# Antibody Fv variants against a bacterial DUF4099 domain-containing protein

The binder covers a glutamate-rich face of a bacterial DUF4099 domain-containing protein. VL lies mainly across a helical patch, while VH covers an acidic loop and a neighbouring stretch that offers an isoleucine and exposed backbone.

Target sequence: MNQNDNRIFRKEDLDWKELETIGIHKEELEKSGDMELLLQGEETETVPLKIRTSALRLTMDATLRITVGTDGKPVMEINGISPEAESEAGG

Starting Fv: VH: QVQLVQSGAEVKKPGASVKVSCKASGYTFTSHFMHWVRQAPGQGLEWMGRIDPHYGNAKYAPRLQDRVTMTRDTSTSTVYMELSSLRSEDTAVYYCARSHKVGIDYWGQGTTVTVSS VL: DVVMTQSPLSLPVTLGQPASISCKSSQSLVSSNGYNLLNWFQQRPGQSPRRLIYWASTRDSGVPDRFSGSGSGTDFTLKISRVEAEDVGVYYCMQLLLAIRTFGQGTRLEIK

Here is the predicted structure of the unmutated complex.
């Protein structure tokens, strides 16, 4: 049986219902292949996030990584990306 | 549109280093990983590594890890690949290539590096 | 590392006839949710590679429908239903299961 032994996390290690509310969509990560990188402890490519809570609305781009928190439990690390400023060179 | 424009051909002696540049335009530079792939004459494609242009961290093919360094300059939207301790078997065309969603989608025009005495 | 093995390495084909290229991986490329993490590329003579197929079977934008990909797990196939002169080149599979990407050796397609 060929199994991918490079995975060090499982999808069940994270609360996807909670992550959905902050704009991290399980299905989109699966379609893009980012889920496989995440389960290996690797950084994803850019993921667009729309974060909406009762107190906050935020739209941003980010990269993601699953790491181990101080309590020893897996957490989703979100690394925000500032939009690259387009040069305003006069024509 | 997305363009990846690489620096010109290089001729080097064994033991030297080469640094190839790849200038990106037409998209948000920091939002996409950049890969380097080389192709020796008459040979197949060899993945060398990739860099996250936002944070500057890279992951390299184990076979090249000791000799390759990838960097970037966000102010010029340019990535660099430097290969040290050159050997004749490093003679190749070197490509930069952008990732998007489901894999590599745009390739630079290639940079020929010739290593000869 | 995942080793990708292509066959044949050289494929002469009569114009208008089908072509079939095999790619085998040293481990399963199936993601945890069932997607096959494999791309196919075409490299025409003197040109940079071009993506044809992603996720083993999905044609990239602008790729003619005579190209199709199939397979799952460790065994994958790229087919060209009717080879045209412009299809001359080298075809590569690439795995995306690991962050460290690997290519097959390439299959050189020629018109005989």
């Amino acid at each position: 049986m060929n199994q991918n032994d490079n995975r060090i996390f499982r999808k069940e290690d994270l609360d996807w219902k909670e992550l959905e509310t902050i704009g991290i969509h399980k299905e989109e990560l699966e379609k893009s292949g980012d889920m496989e990188l995440l389960l290996q402890g690797e950084e994803t490519e850019t993921v667009p996030l729309k974060i909406r809570t009762s107190a906050l609305r935020l739209t941003m781009d980010a990269t993601l990584r699953i790491t181990v928190g101080t309590d020893g439990k897996p957490v989703m690390e979100i690394n925000g990306i500032s939009p690259e400023a387009e040069s305003e060179a006069g024509g | 549109q997305v363009q990846l424009v690489q620096s010109g051909a290089e001729v080097k002696k064994p033991g030297a280093s080469v640094k190839v540049s790849c200038k990106a335009s037409g998209y948000t530079f920091t939002s996409h990983f950049m890969h380097w792939v080389r192709q020796a004459p008459g040979q197949g494609l060899e993945w060398m590594g990739r860099i996250d242009p936002h944070y500057g961290n890279a992951k390299y093919a184990p076979r090249l890890q000791d000799r390759v360094t990838m960097t970037r300059d966000t102010s010029t939207s340019t990535v660099y690949m430097e290969l040290s301790s050159l050997r004749s078997e490093d003679t190749a065309v070197y490509y930069c290539a952008r990732s998007h969603k489901v894999g590599i989608d745009y390739w630079g025009q290639g940079t020929t590096v010739t290593v000869s005495s | 590392d995942v080793v990708m093995t292509q066959s044949p390495l050289s494929l002469p084909v009569t114009l208008g006839q089908p072509a079939s290229i095999s790619c085998k991986s040293s481990q399963s490329l199936v993601s945890s949710n069932g997607y096959n993490l494999l791309n196919w590329f075409q490299q025409r003579p003197g040109q940079s590679p071009r993506r044809l197929i992603y996720w083993a079977s999905t044609r990239d934008s602008g790729v003619p429908d005579r190209f199709s990909g199939s397979g799952s797990g460790t065994d994958f196939t790229l087919k060209i239903s009717r080879v045209e002169a412009e299809d001359v080149g080298v075809y590569y599979c690439m795995q995306l299961l690991l962050a460290i990407r690997t290519f097959g050796q390439g299959t050189r397609l020629e018109i005989k």

Numbering is sequential along each chain rather than by an antibody scheme. All structures and binding effects here are computed, and experiments would be needed to confirm them.

## VH F29R/S31D and VL S28T/S32P

On this prediction, VH F29R/S31D with VL S28T/S32P would make binding far weaker than in the starting design, which remains the working design. The candidate has no reliable pose, so only the old contacts offer clues. VL S32 hydrogen-bonds to target K11 and E36, and proline has neither its hydroxyl nor its backbone NH. VH S31 rests on target T46, where an added acid may be unwelcome. The other two positions make no steady contact.

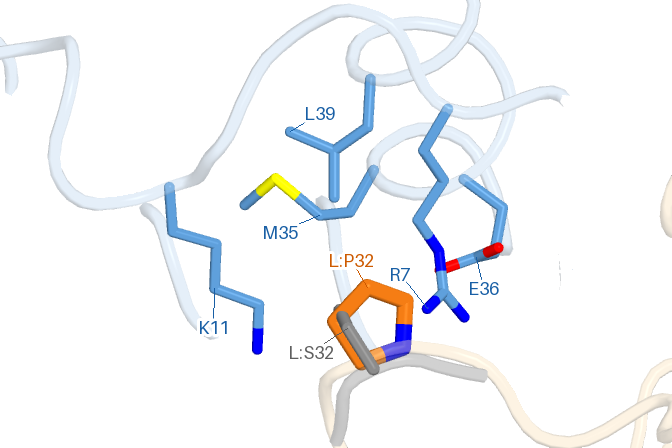
VL S32P laid onto the earlier pose near target K11 and E36, with the old side chain gray, the new one orange and target residues blue. Only one of the repeated predictions is pictured each time, with dashes for its possible hydrogen bonds; the text follows the consensus of the predictions, so the two can differ.

## VH G103N and VL N33G

Predicted binding by the VH G103N and VL N33G variant surpasses that of the working design, and both mutations are carried forward. VL G33 gives up most of the asparagine's contact with target E30, and VH 103 has no steady contact before or after. Nearby, VH V102 now settles against target G33. A loop adjustment may be responsible, but the mutated residues' own contacts do not explain the gain.

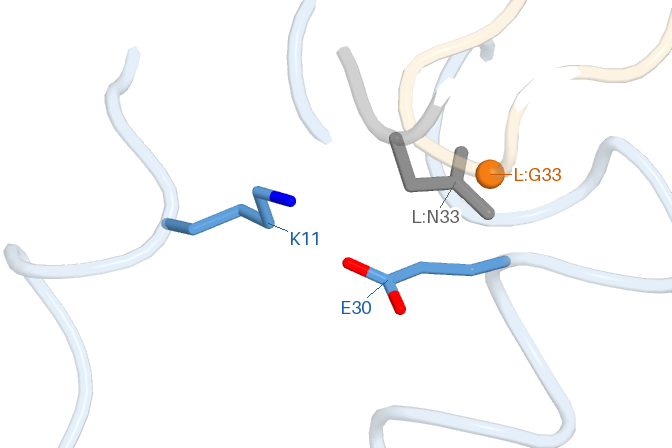
VL N33G beside target K11 and E30.

## VH T30Y/F33Y

With VH T30Y/F33Y, the modelled complex seems about as tightly bound, so the working design stands. VH Y30 lies against target I81 and E86, where threonine only grazes the surface. VH Y33 keeps the contact with target E45 and adds hydrogen bonds to E43 and the T44 backbone. Meanwhile, the backbone bond from VH S31 to target T46 disappears, which may offset these additions.

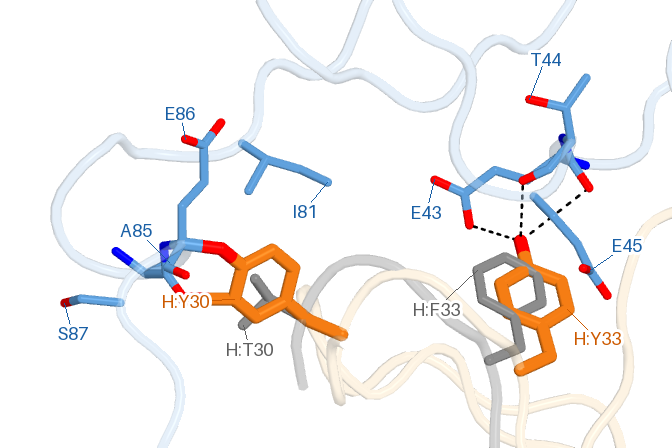
VH T30Y/F33Y with target E43, T44, E45, I81 and E86.

## VH H54E/K101L

Given VH H54E/K101L, the binder is expected to bind far less readily, and the candidate is dropped. It cannot be placed with confidence. In the working design, VH H54 rests on target I81 and S82, and VH K101 on target S32. Glutamate probably covers isoleucine less well than a ring does, and both mutations make the binder more negative against an acidic face.

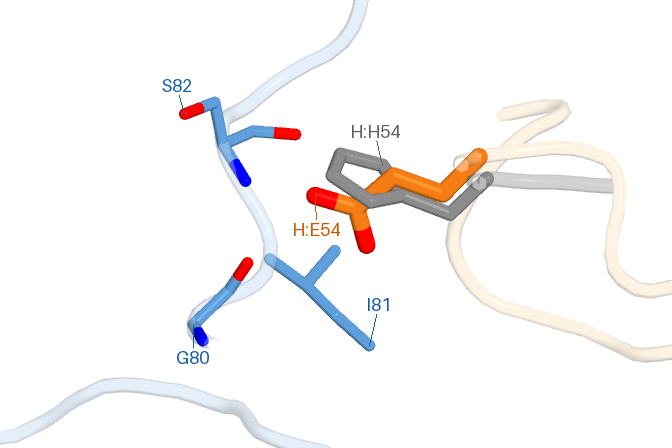
VH H54E laid onto the earlier pose near target G80, I81 and S82.

## VH H54Y/N57E

Carrying VH H54Y/N57E, the binder is predicted to bind better and becomes the working design. VH Y54 keeps a ring on target I81 and adds a hydrogen bond to the S82 backbone. VH E57 trades a hydrogen bond with target E43 for a salt bridge with R65, although it now sits near the like charge of E43. Either mutation could supply the gain.

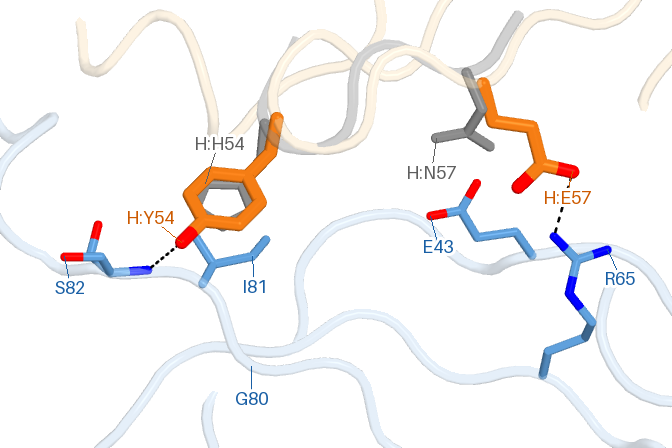
VH H54Y/N57E with target E43, R65, I81 and S82.

## VH Y55S/V102I

VH Y55S/V102I yields a looser predicted binder and is not kept. VH Y55 lies against target N79 and hydrogen-bonds to the G80 backbone, whereas the short serine only brushes E43. VH I102 adds contact with target L37, but VL S31 loses its contact with target E36, and VL S32 its side-chain bond to that residue. These losses plausibly outweigh the extra hydrophobic contact.

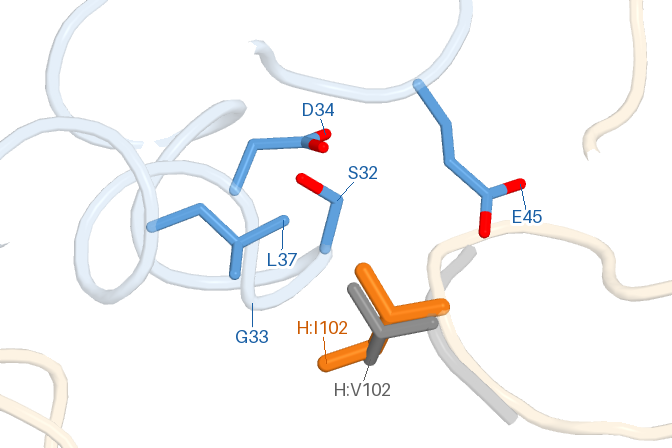
VH V102I beside target G33, D34 and L37.

## VH Y54H/Y55S and VL L97F/L98F

On this prediction, VH Y54H/Y55S with VL L97F/L98F would make binding weaker, so the working design is unchanged. VH H54 still covers target I81, but the tyrosines' bonds to the G80 and S82 backbone are gone. VL F97 keeps the leucine's contacts, while VL F98 leaves target N6 and only skims Q40. The pose also shifts, making blame hard to assign.

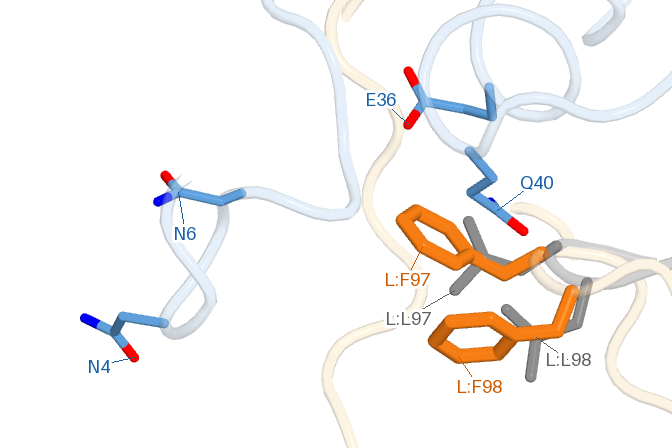
VL L97F/L98F with target N4, N6, E36 and Q40.

## VH F33R/Y54T/E57Q and VL L97E

Computed binding by the VH F33R/Y54T/E57Q and VL L97E variant trails far behind the working design, and it is set aside. No trustworthy pose emerges. The VH mutations remove the rings on target E43 to E45 and I81, along with the bridge to R65. VL E97 would bring an acid against target E36. Lost packing and charge repulsion are both plausible causes.

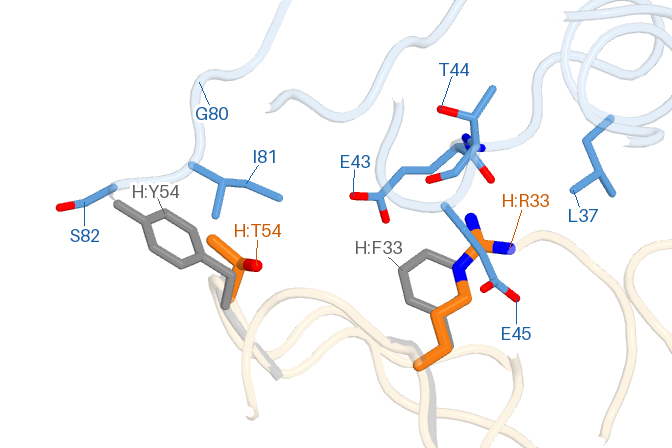
VH F33R/Y54T laid onto the earlier pose near target E43, T44, E45 and I81.

## VH F33L and VL L98S

With VH F33L and VL L98S, the modelled complex seems far more loosely bound, and neither is kept. Its geometry is uncertain. In the working design, VH F33 spans target E43, T44 and E45, and VL L98 meets target N6. Leucine may be a poor substitute for a flat ring on this loop, though shrinking VL 98 could matter as much.

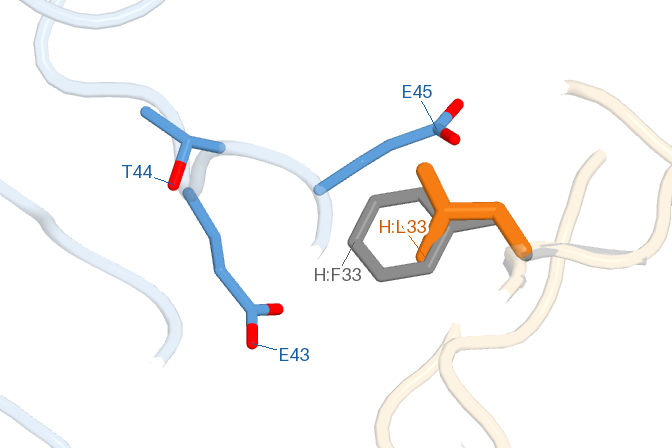
VH F33L laid onto the earlier pose near target E43, T44 and E45.

## VL L97H/L98Q

After VL L97H/L98Q, the binder is predicted to bind far less readily, so both leucines stay. The candidate finds no dependable placement. VL L97 rests on target E36 and bonds through its backbone to Q40, while VL L98 covers target N6. Polar replacements may cost more to bury here.

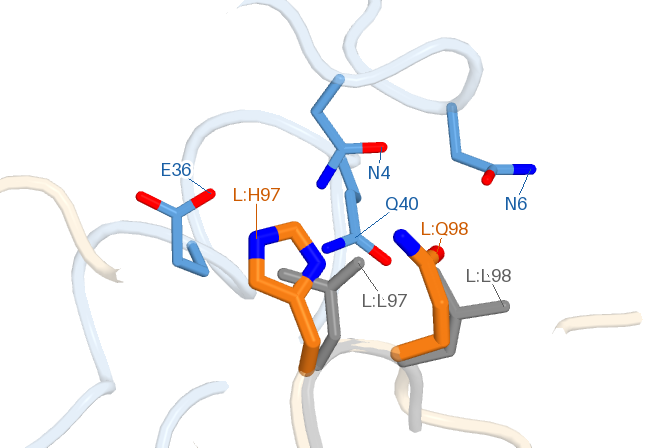
VL L97H/L98Q laid onto the earlier pose near target N6, E36 and Q40.

## VL S31D/A99Y

Carrying VL S31D/A99Y, the binder is expected to bind worse than the working design, which stands. VL D31 still meets target E36, but VL S32 loses its side-chain bond to that glutamate while gaining contact with K11, perhaps because the acids repel. VL Y99 remains on target E42 and may crowd VH K59, which loses its packing there.

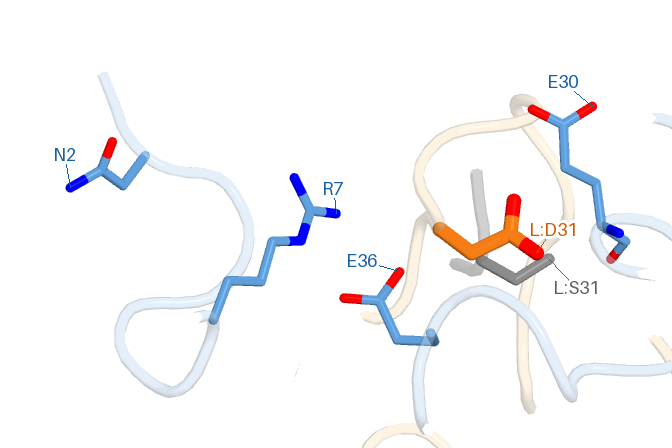
VL S31D near target R7, E30 and E36.

## VH Y54G/K59R and VL G33K/Y35L

VH Y54G/K59R with VL G33K/Y35L yields a far looser predicted binder and is discarded. Without a credible pose, the likeliest explanation is the loss of the rings of VH Y54 on target I81 and VL Y35 on target K31. VH R59 retains the charge that pairs with target E42, and VL K33 adds bulk near target E30, but their effects cannot be separated.

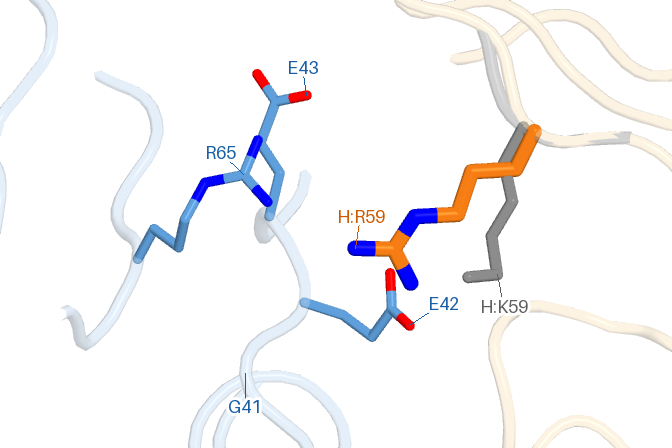
VH K59R laid onto the earlier pose near target E42, E43 and R65.

## VH T30I/Y55L/H100R/K101G

On this prediction, VH T30I/Y55L/H100R/K101G would make binding stronger, and it becomes the working design. Where VH H100 hardly reaches target E45, arginine lies along T46 and forms a salt bridge with D61. VH G101 and V102 make backbone-to-backbone bonds with target T46 and S32 respectively, possibly helped by glycine's flexibility. VH I30 meets target I81 and P83. VH L55 loses the bond to target G80, which VH Y54 takes up in place of S82.

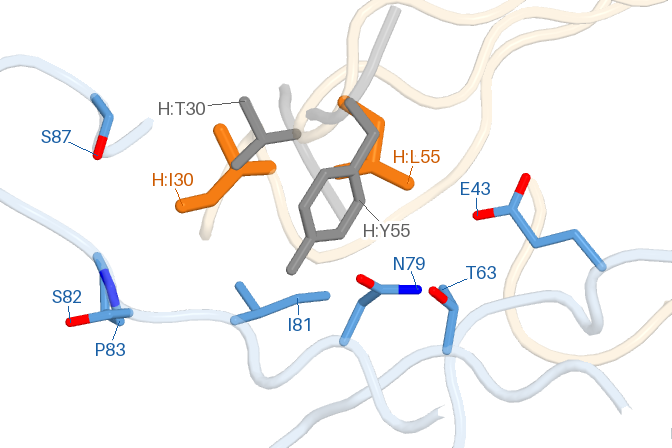
VH T30I/Y55L with target E43, T63, N79, I81 and P83.

## VH R100G and VL S31H

Predicted binding by the VH R100G and VL S31H variant falls far short of the working design, so it is dropped. Its pose is unresolved. Glycine cannot form the salt bridge to target D61, and histidine may be too bulky beside target E36. Either could account for the decline.

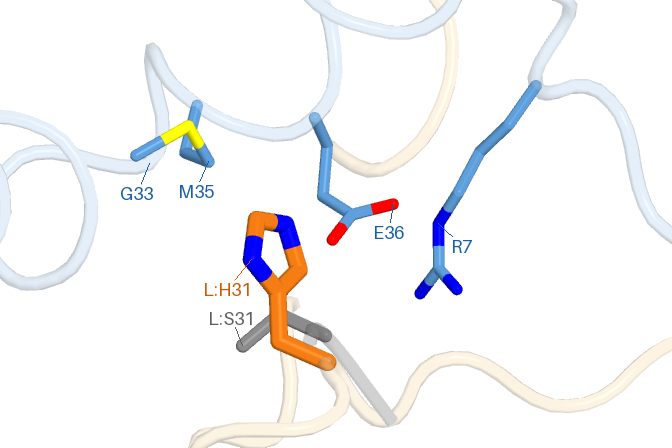
VL S31H laid onto the earlier pose near target R7, M35 and E36.

## VH I30T/L55Y

With VH I30T/L55Y, the modelled complex seems more tightly bound, and both reversions are kept. VH Y55 regains target N79 and the G80 backbone bond, while VH T30 makes only glancing contact. Hydrogen bonds from VH S31, Y54 and V102 are lost, so the tyrosine's fit may outweigh them. This candidate differs from the working design before VH T30I/Y55L/H100R/K101G only by H100R/K101G, which isolates that pair as favorable.

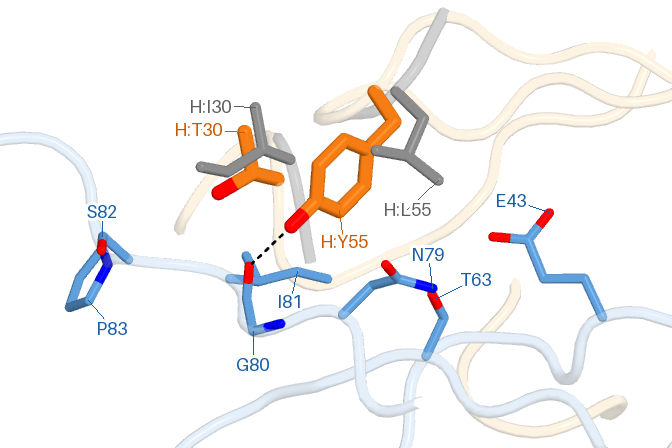
VH I30T/L55Y with target N79, G80, I81 and P83.

## What this target wants from a binder

The best design overall carries VH H54Y/N57E/H100R/K101G/G103N and VL N33G. It is predicted to bind far better than the start, with a confidently modelled interface.

Final Fv: VH: QVQLVQSGAEVKKPGASVKVSCKASGYTFTSHFMHWVRQAPGQGLEWMGRIDPYYGEAKYAPRLQDRVTMTRDTSTSTVYMELSSLRSEDTAVYYCARSRGVNIDYWGQGTTVTVSS VL: DVVMTQSPLSLPVTLGQPASISCKSSQSLVSSGGYNLLNWFQQRPGQSPRRLIYWASTRDSGVPDRFSGSGSGTDFTLKISRVEAEDVGVYYCMQLLLAIRTFGQGTRLEIK

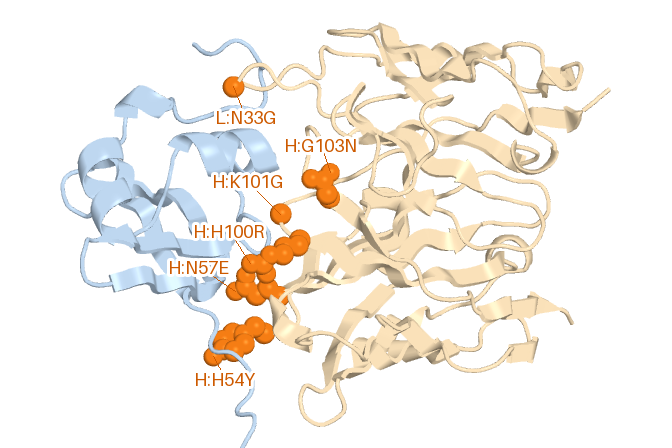
The final complex, with the target pale blue, the binder pale orange and side chains that differ from the start as orange spheres.

The predictions favor positive charges paired with particular target acids: VH K59 with E42, VH R100 with D61 and VL R101 with E45, which also accepts hydrogen bonds from VH H35 and S99. VH R100 is favored together with a neighbouring glycine.

They also favor aromatic rings at VH 33 over target E45, VH 54 on target I81 and VH 55 beside target N79 and G80. In VL, they favor small serines at 31 and 32 by target E36, and leucines at 97 and 98.

The modelled results argue against removing those rings, making both leucines polar, or placing acid, bulk or proline at the serines. Extra contacts alone do not ensure a predicted gain. Because every candidate combines mutations, these single-position preferences remain inferences.